Researcher: The target is a SUI1 domain-containing protein from land plants, possibly just one domain of it. Its site combines helices and loops, with hydrophobic side chains beside charged ones.

Target sequence: MSDLDLQVPAAFDPFAEANADNSGAGTKDYVHIRIQQRNGRKSLTTVQGLKKEFSYNKILKDLKKEFCCNGTVVQDPELGQVIQLQGDQRKNVSTFLVQAGIVKKEYIKIHGF

Starting minibinder, 63 residues: GSEEEDRIVREFVREAVEPFKRGEEEEVRRLAYRYYLLDTSDSIGRRLSRAAREAKRLAAELQ

Here is the predicted structure of the unmutated complex.
């Protein structure tokens, strides 16, 4: 819920009320971490929204090594590159991204709880 | 790309001196990792590690 209210570090100044259509987005690129159940026993964690200038293959390589899991980068027509990891890695990924300085905790949304 | 790698390394060193002067080595490690991610080549990691040692030396001289 509170992640809906993530503001640009400046609550944007009220003089810009002409942006009355900020219904959804006056904010930044969140990183979304989701869980997808497949056969009821195995899960897939997806990570979406990392900065495009980063090498996703390098990030994936380090995540796979750190969590000892399989993974791949897929290209989504609307979302861009998405990292997929075997298993429920939501907490592990969130911790890694913050500790590595890749994303601030405020800009991570964890879904599927 | 040697020219892109050179630019990345130079920018990293420029940014790393101040954290080193403050004794914030963890911040430098995070900074180096972010710069490592900007290039597709794995070899830049060795260059960034070497550059971090040089920046530490320079920061010590500036104290």
């Amino acid at each position: 819920m509170s992640d809906l209210d993530l503001q640009v570090p400046a609550a944007f100044d009220p003089f810009a009320e002409a942006n009355a259509d900020n219904s959804g987005a006056g904010t930044k690129d969140y990183v979304h971490i989701r869980i997808q159940q497949r056969n009821g026993r195995k899960s897939l964690t997806t990570v979406q929204g990392l900065k495009k200038e980063f090498s996703y293959n390098k990030i994936l390589k380090d995540l796979k090594k750190e969590f000892c899991c399989n993974g791949t980068v897929v290209q989504d027509p609307e979302l861009g590159q998405v990292i997929q990891l075997q298993g429920d890695q939501r907490k592990n990924v969130s911790t890694f991204l913050v500790q590595a300085g890749i994303v601030k905790k405020e800009y991570i949304k964890i879904h599927g709880f | 790309g040697s020219e892109e790698e050179d630019r990345i390394v130079r920018e990293f060193v420029r940014e790393a001196v101040e954290p080193f002067k403050r004794g914030e080595e963890e911040e430098v490690r995070r900074l180096a990792y972010r710069y490592y991610l900007l290039d597709t080549s794995d070899s830049i990691g060795r260059r960034l590690s070497r550059a971090a040692r040089e920046a530490k030396r320079l920061a010590a001289e500036l104290q």

How do they meet?

Modeller: Mainly through the binder's second helix and the following loop. Binder Y33 and L37 lie against a hydrophobic patch that includes target F54, I59, F96 and I102, while binder backbone groups hydrogen-bond to target K58. All structures and outcomes here are predictions, and experiments might show something different.

Researcher: Consider L38F. Does it raise, lower, or preserve binding?

Modeller: It lowers predicted binding. Near the end of the second helix, leucine and phenylalanine both rest against target E53 and F54. The ring gains no new partner, and the contacts leave the loss unexplained.

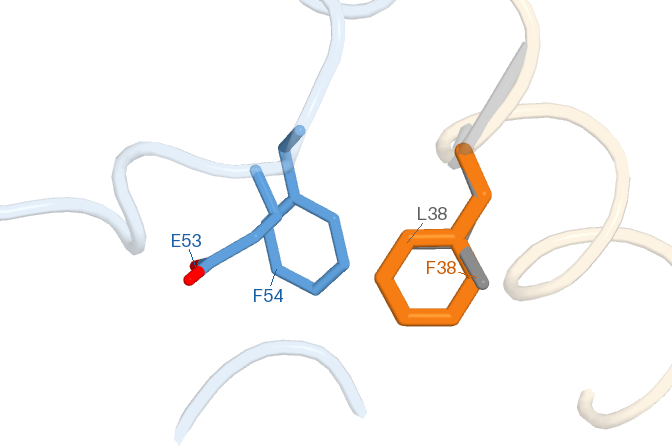
L38F beside target E53 and F54, with the old side chain gray, the new one orange and target residues blue. Dashes in these pictures mark polar contacts in a single prediction; the text counts only contacts that most of the models share.

Researcher: What would you expect R34L+Y36F to do to binding strength?

Modeller: Probably nothing. In the second helix, L34 gives up arginine's hydrogen bond to the target G101 backbone but still touches G101 and adds I102, perhaps an even trade. F36 keeps tyrosine's packing and backbone hydrogen bond with target K58. The starting design remains the current lead.

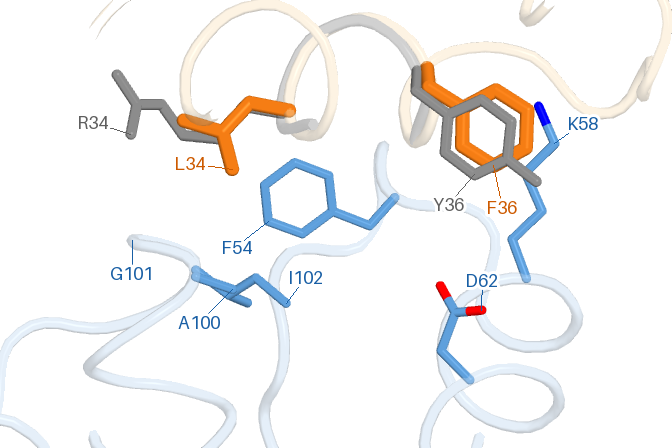
R34L+Y36F with target K58, G101, I102 and nearby residues.

Researcher: Weaker or stronger: the binder with L37Y?

Modeller: Weaker, by prediction. Leucine nestles among target F54, K58, I59 and I102, and its backbone hydrogen-bonds to that of S55. Tyrosine may be harder to accommodate, but this candidate cannot be placed reliably, so its contacts are unknown.

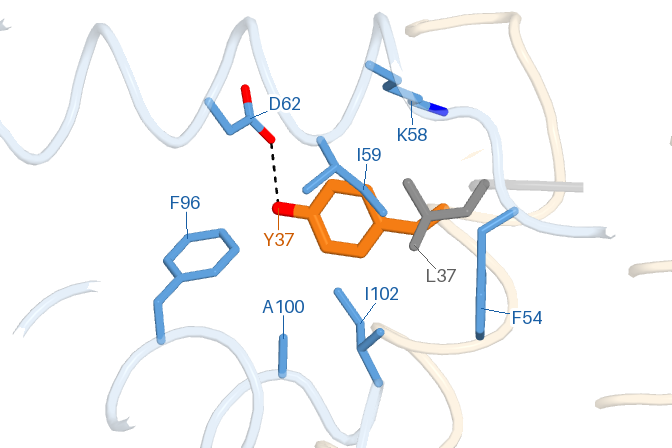
L37Y with target residues including F54, K58, I59 and I102.

Researcher: Does L38K+D42T raise, lower, or preserve binding?

Modeller: It is predicted to lower it. The changes remove the leucine against target E53 and F54, and the third-helix aspartate that forms a salt bridge with target K61. Either loss could matter, and no dependable bound arrangement emerges.

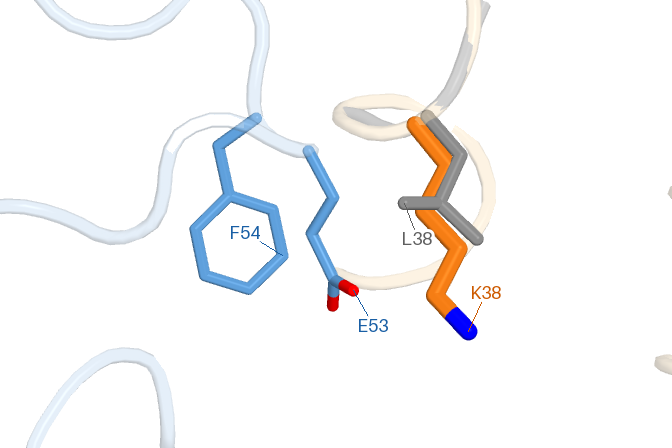
L38K beside target E53 and F54.

Researcher: What effect, if any, would you expect from L37Y+D39A?

Modeller: Probably none on binding, so the current lead stays. The binder shifts, and Y37 keeps leucine's contacts, reaches target F96 and A100, and hydrogen-bonds to D62. However, binder Y33 loses target D62, binder R30 loses target A100, and binder R34, now touching target F54, nears the like charge of K51. Loop residue 39 keeps its backbone bond to target K58. Since L37Y alone fares worse, D39A seems to help accommodate the tyrosine.

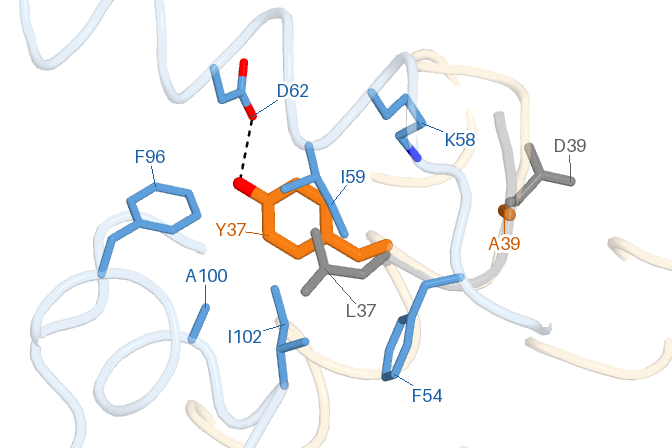
L37Y+D39A near target F54, K58, D62 and F96, with the old binder laid onto the new pose.

Researcher: Weaker or stronger with Y36Q+D42L?

Modeller: Weaker in the model, with no trustworthy placement. The ring against target K58 and the negative charge facing target K61 disappear together, so their costs cannot be separated.

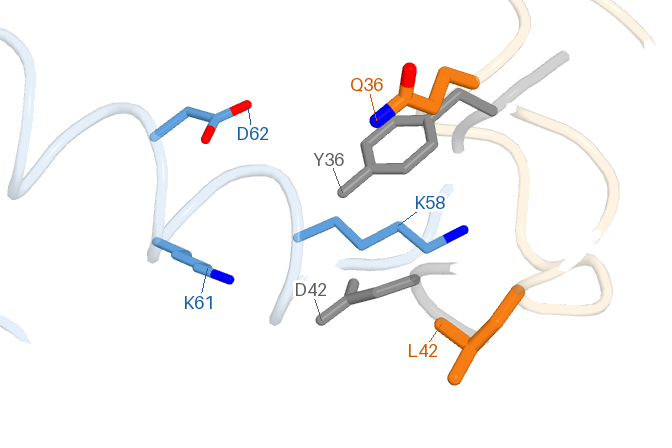
Y36Q+D42L with target K58, K61 and D62.

Researcher: Consider D39S+D42E. Does binding rise, fall, or hold?

Modeller: Predicted binding rises, and this candidate becomes the current lead. S39 retains the backbone hydrogen bond to target K58, and E42 the salt bridge to target K61. Glutamate's longer reach might help, or serine might suit the loop, but the unchanged contacts do not settle it.

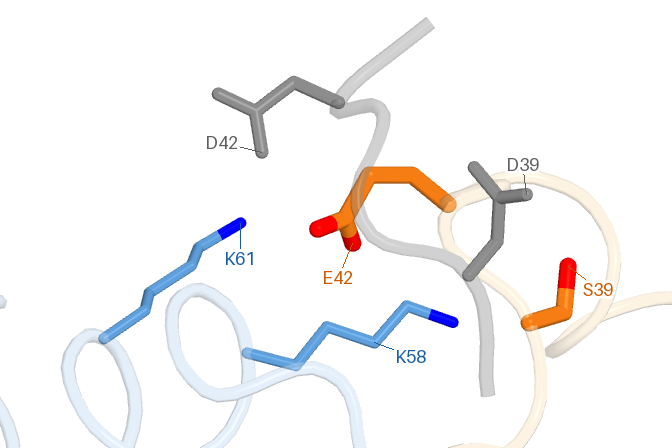
D39S+D42E with target K58 and K61.

Researcher: What would you expect Y36I to do to that design's binding?

Modeller: Probably weaken it. Isoleucine still touches target K58 and keeps the backbone bond, but binder E42 loses its salt bridge to target K61. A side chain that branches close to the backbone may disturb the end of the helix and what follows it.

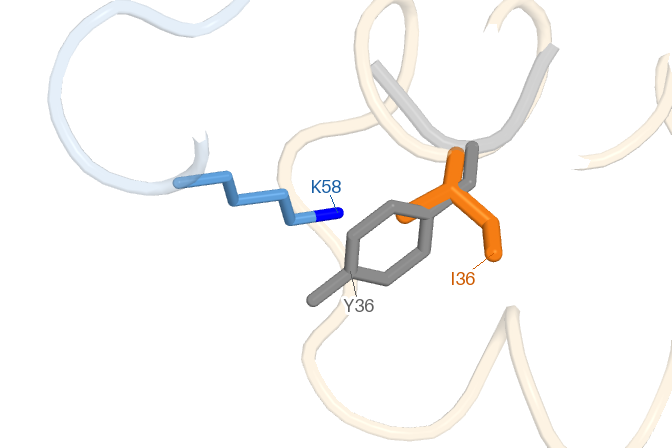
Y36I beside target K58.

Researcher: Weaker or stronger: the binder with L37F?

Modeller: Much weaker, as modelled. Phenylalanine keeps leucine's contacts with target F54, S55, I59 and I102, and adds K58, D62, F96 and A100. The binder moves, its R34 gaining a backbone bond to target A100 while its Y33 loses target I102. The ring may force a poorer fit despite touching more residues.

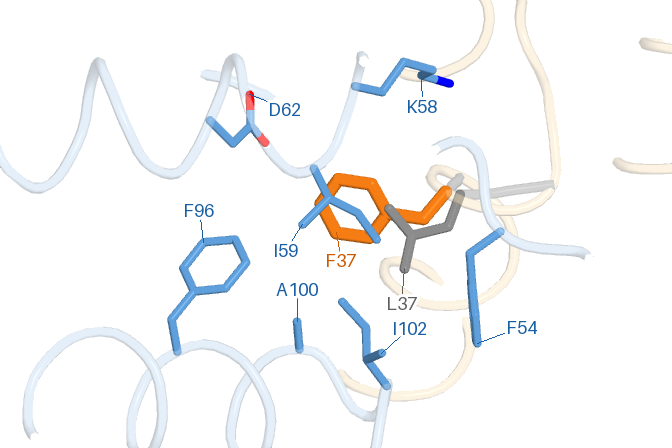
L37F among target F54, I59, F96 and I102, with the old binder laid onto the new pose.

Researcher: Does T40V+E42R raise, lower, or preserve binding?

Modeller: It lowers computed binding. Loop residue 40 only grazes target K58 as either threonine or valine, while R42 loses the salt bridge to target K61 and finds no lasting partner. A positive charge near lysine is a plausible cause, though valine may contribute.

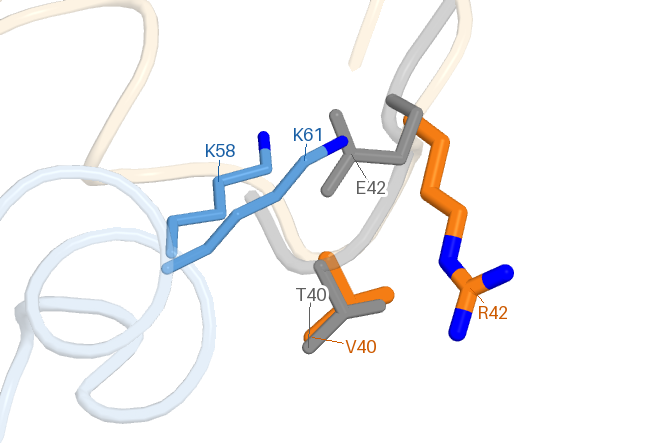
T40V+E42R with target K58 and K61.

Researcher: What would you expect R30Y+Y36V to do to binding?

Modeller: Probably weaken it greatly. In the current lead, R30 on the second helix lies against target A100 and G101, and Y36 against target K58. This candidate's position on the target is uncertain. Valine may share isoleucine's difficulty at 36, but the tyrosine at 30 could also hurt.

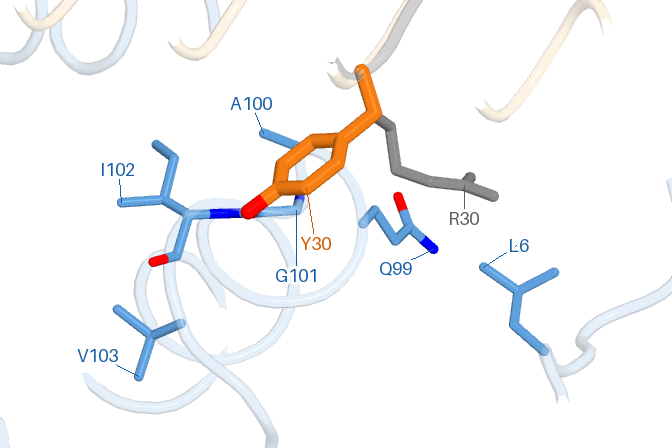
R30Y near target Q99, A100 and G101, with the variant laid onto the earlier design's pose.

Researcher: Weaker or stronger with T40E?

Modeller: Stronger, by prediction, and the change joins the current lead. Where threonine merely brushes target K58, glutamate lies against target S55 and hydrogen-bonds to it. Its length and hydrogen-bond-accepting carboxylate appear to give the loop an extra hold.

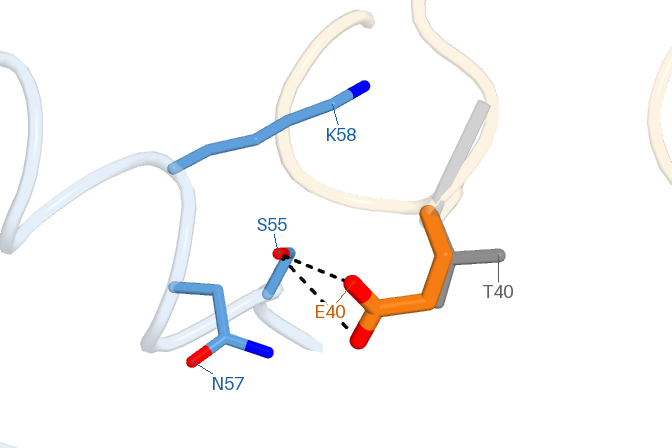
T40E with target S55, N57 and K58.

Researcher: Consider Y36T. Does binding rise, fall, or hold?

Modeller: It is expected to fall. Threonine keeps the backbone hydrogen bond to target K58, but both it and binder L37 cease to pack against that lysine. Binder R34 gains a bond to the target A100 backbone, apparently too little compensation. Threonine seems too small to cover lysine's hydrocarbon stem as a ring does.

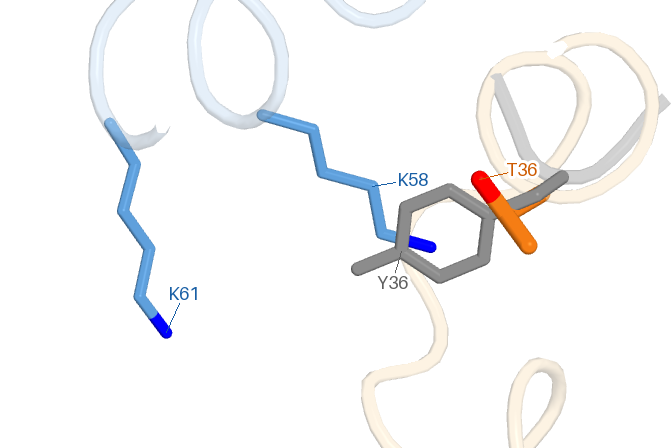
Y36T with target K58 and K61.

Researcher: What would E11A+E15A do to binding strength, if anything?

Modeller: Probably strengthen it, and both changes are carried forward. Neither first-helix glutamate has a stable target contact; afterwards A11 just grazes target F12, and A15 still has none. The gains lie elsewhere, as binder R7, Y33 and R34 settle against target F12, F96 and F15, respectively. Removing charge may let the target's aromatic loop approach, and alanine may steady the helix. Neither change can be credited alone.

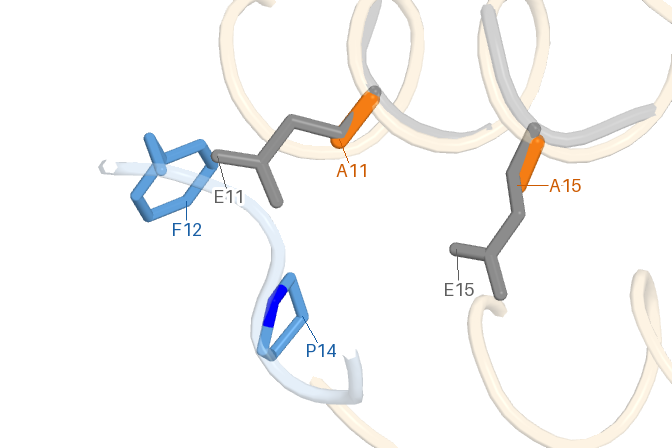
E11A+E15A near target F12 and P14, with the old binder laid onto the new pose.

Researcher: Weaker or stronger: the binder with K56R?

Modeller: Neither, in the prediction, so it is not kept. The binder shifts, but this third-helix position stays positive and makes no persistent contact with the target either way.

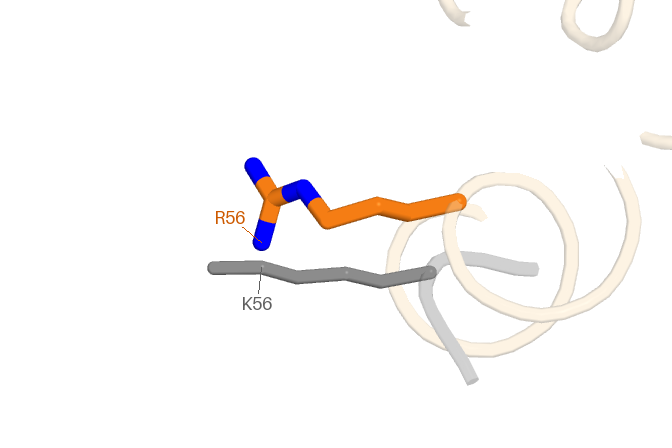
K56R, with no target residue close enough to be drawn.

Researcher: Does S39D+E40V raise, lower, or preserve binding?

Modeller: It sharply lowers predicted binding. D39 touches target S55 and K58, exchanging its backbone bond to K58 for a salt bridge. V40 loses glutamate's hold on target S55, the binder moves, and its S41 also loses a backbone bond to K58. The new salt bridge seems a poor replacement for the loop's hydrogen bonds, though each change's share is unclear.

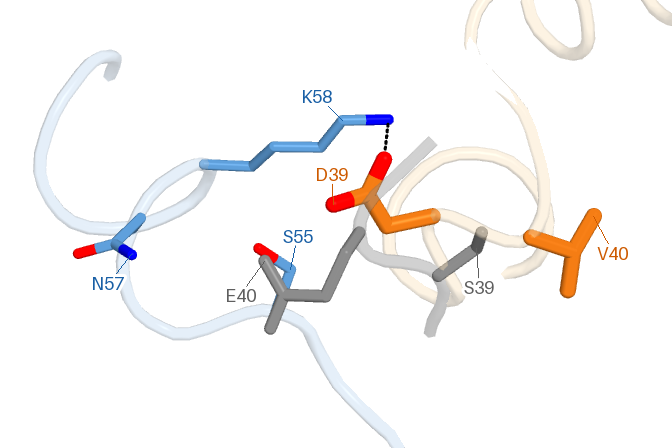
S39D+E40V with target S55, N57 and K58.

Researcher: What would you expect R7E+Y36F to do to binding?

Modeller: Probably nothing, so the current lead stands. The binder shifts and E7 loses arginine's contact with target F12, while F36 preserves the packing and backbone bond with target K58. This again suggests that the tyrosine's hydroxyl is dispensable, though paired changes could offset each other.

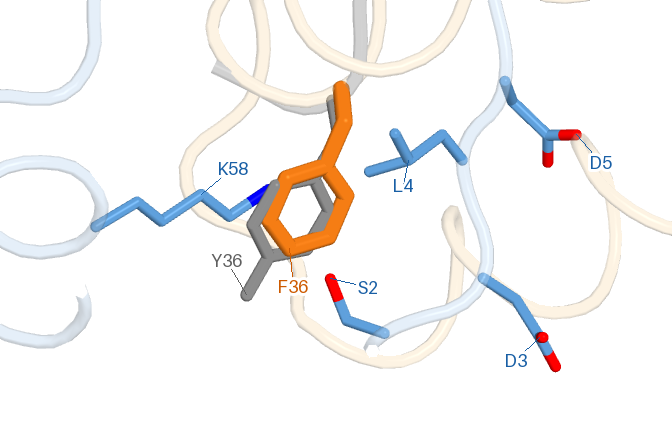
Y36F with target K58 and the stretch from S2 to D5.

Researcher: Which design is best overall?

Modeller: The one carrying E11A+E15A+D39S+T40E+D42E. It is predicted to bind far better than the start, with a confidently modelled interface.

Its sequence: GSEEEDRIVRAFVRAAVEPFKRGEEEEVRRLAYRYYLLSESESIGRRLSRAAREAKRLAAELQ

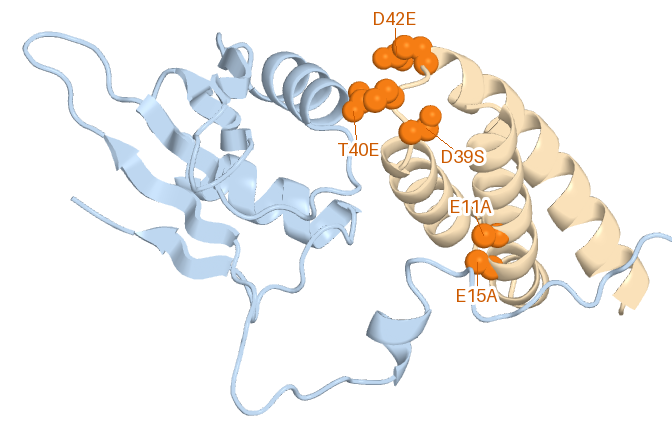
The final complex, with the target pale blue, the binder pale orange and side chains that differ from the start as orange spheres.

Researcher: What does this target want from a binder?

Modeller: The predictions favor leucine at binder 37, against target F54, I59 and I102, and an aromatic ring at 36 along target K58. Beside them, binder Y33 meets target D62, F96 and A100, and binder L38 meets target P14, F15, E53 and F54. Binder R34 and Y35 also cover F15.

They favor backbone hydrogen bonds from binder 36, 39 and 41 to target K58, glutamate at 40 reaching target S55, and alanines together at 11 and 15. Serine at 39 with glutamate at 42 is also favored, although the salt bridge to target K61 is not among the final design's contacts.

They argue against rings at 37, which at best break even, phenylalanine at 38, beta-branched residues at 36, and loop changes that sacrifice those hydrogen bonds. Every candidate lacking an acid at 42 also fares worse, though always alongside another change.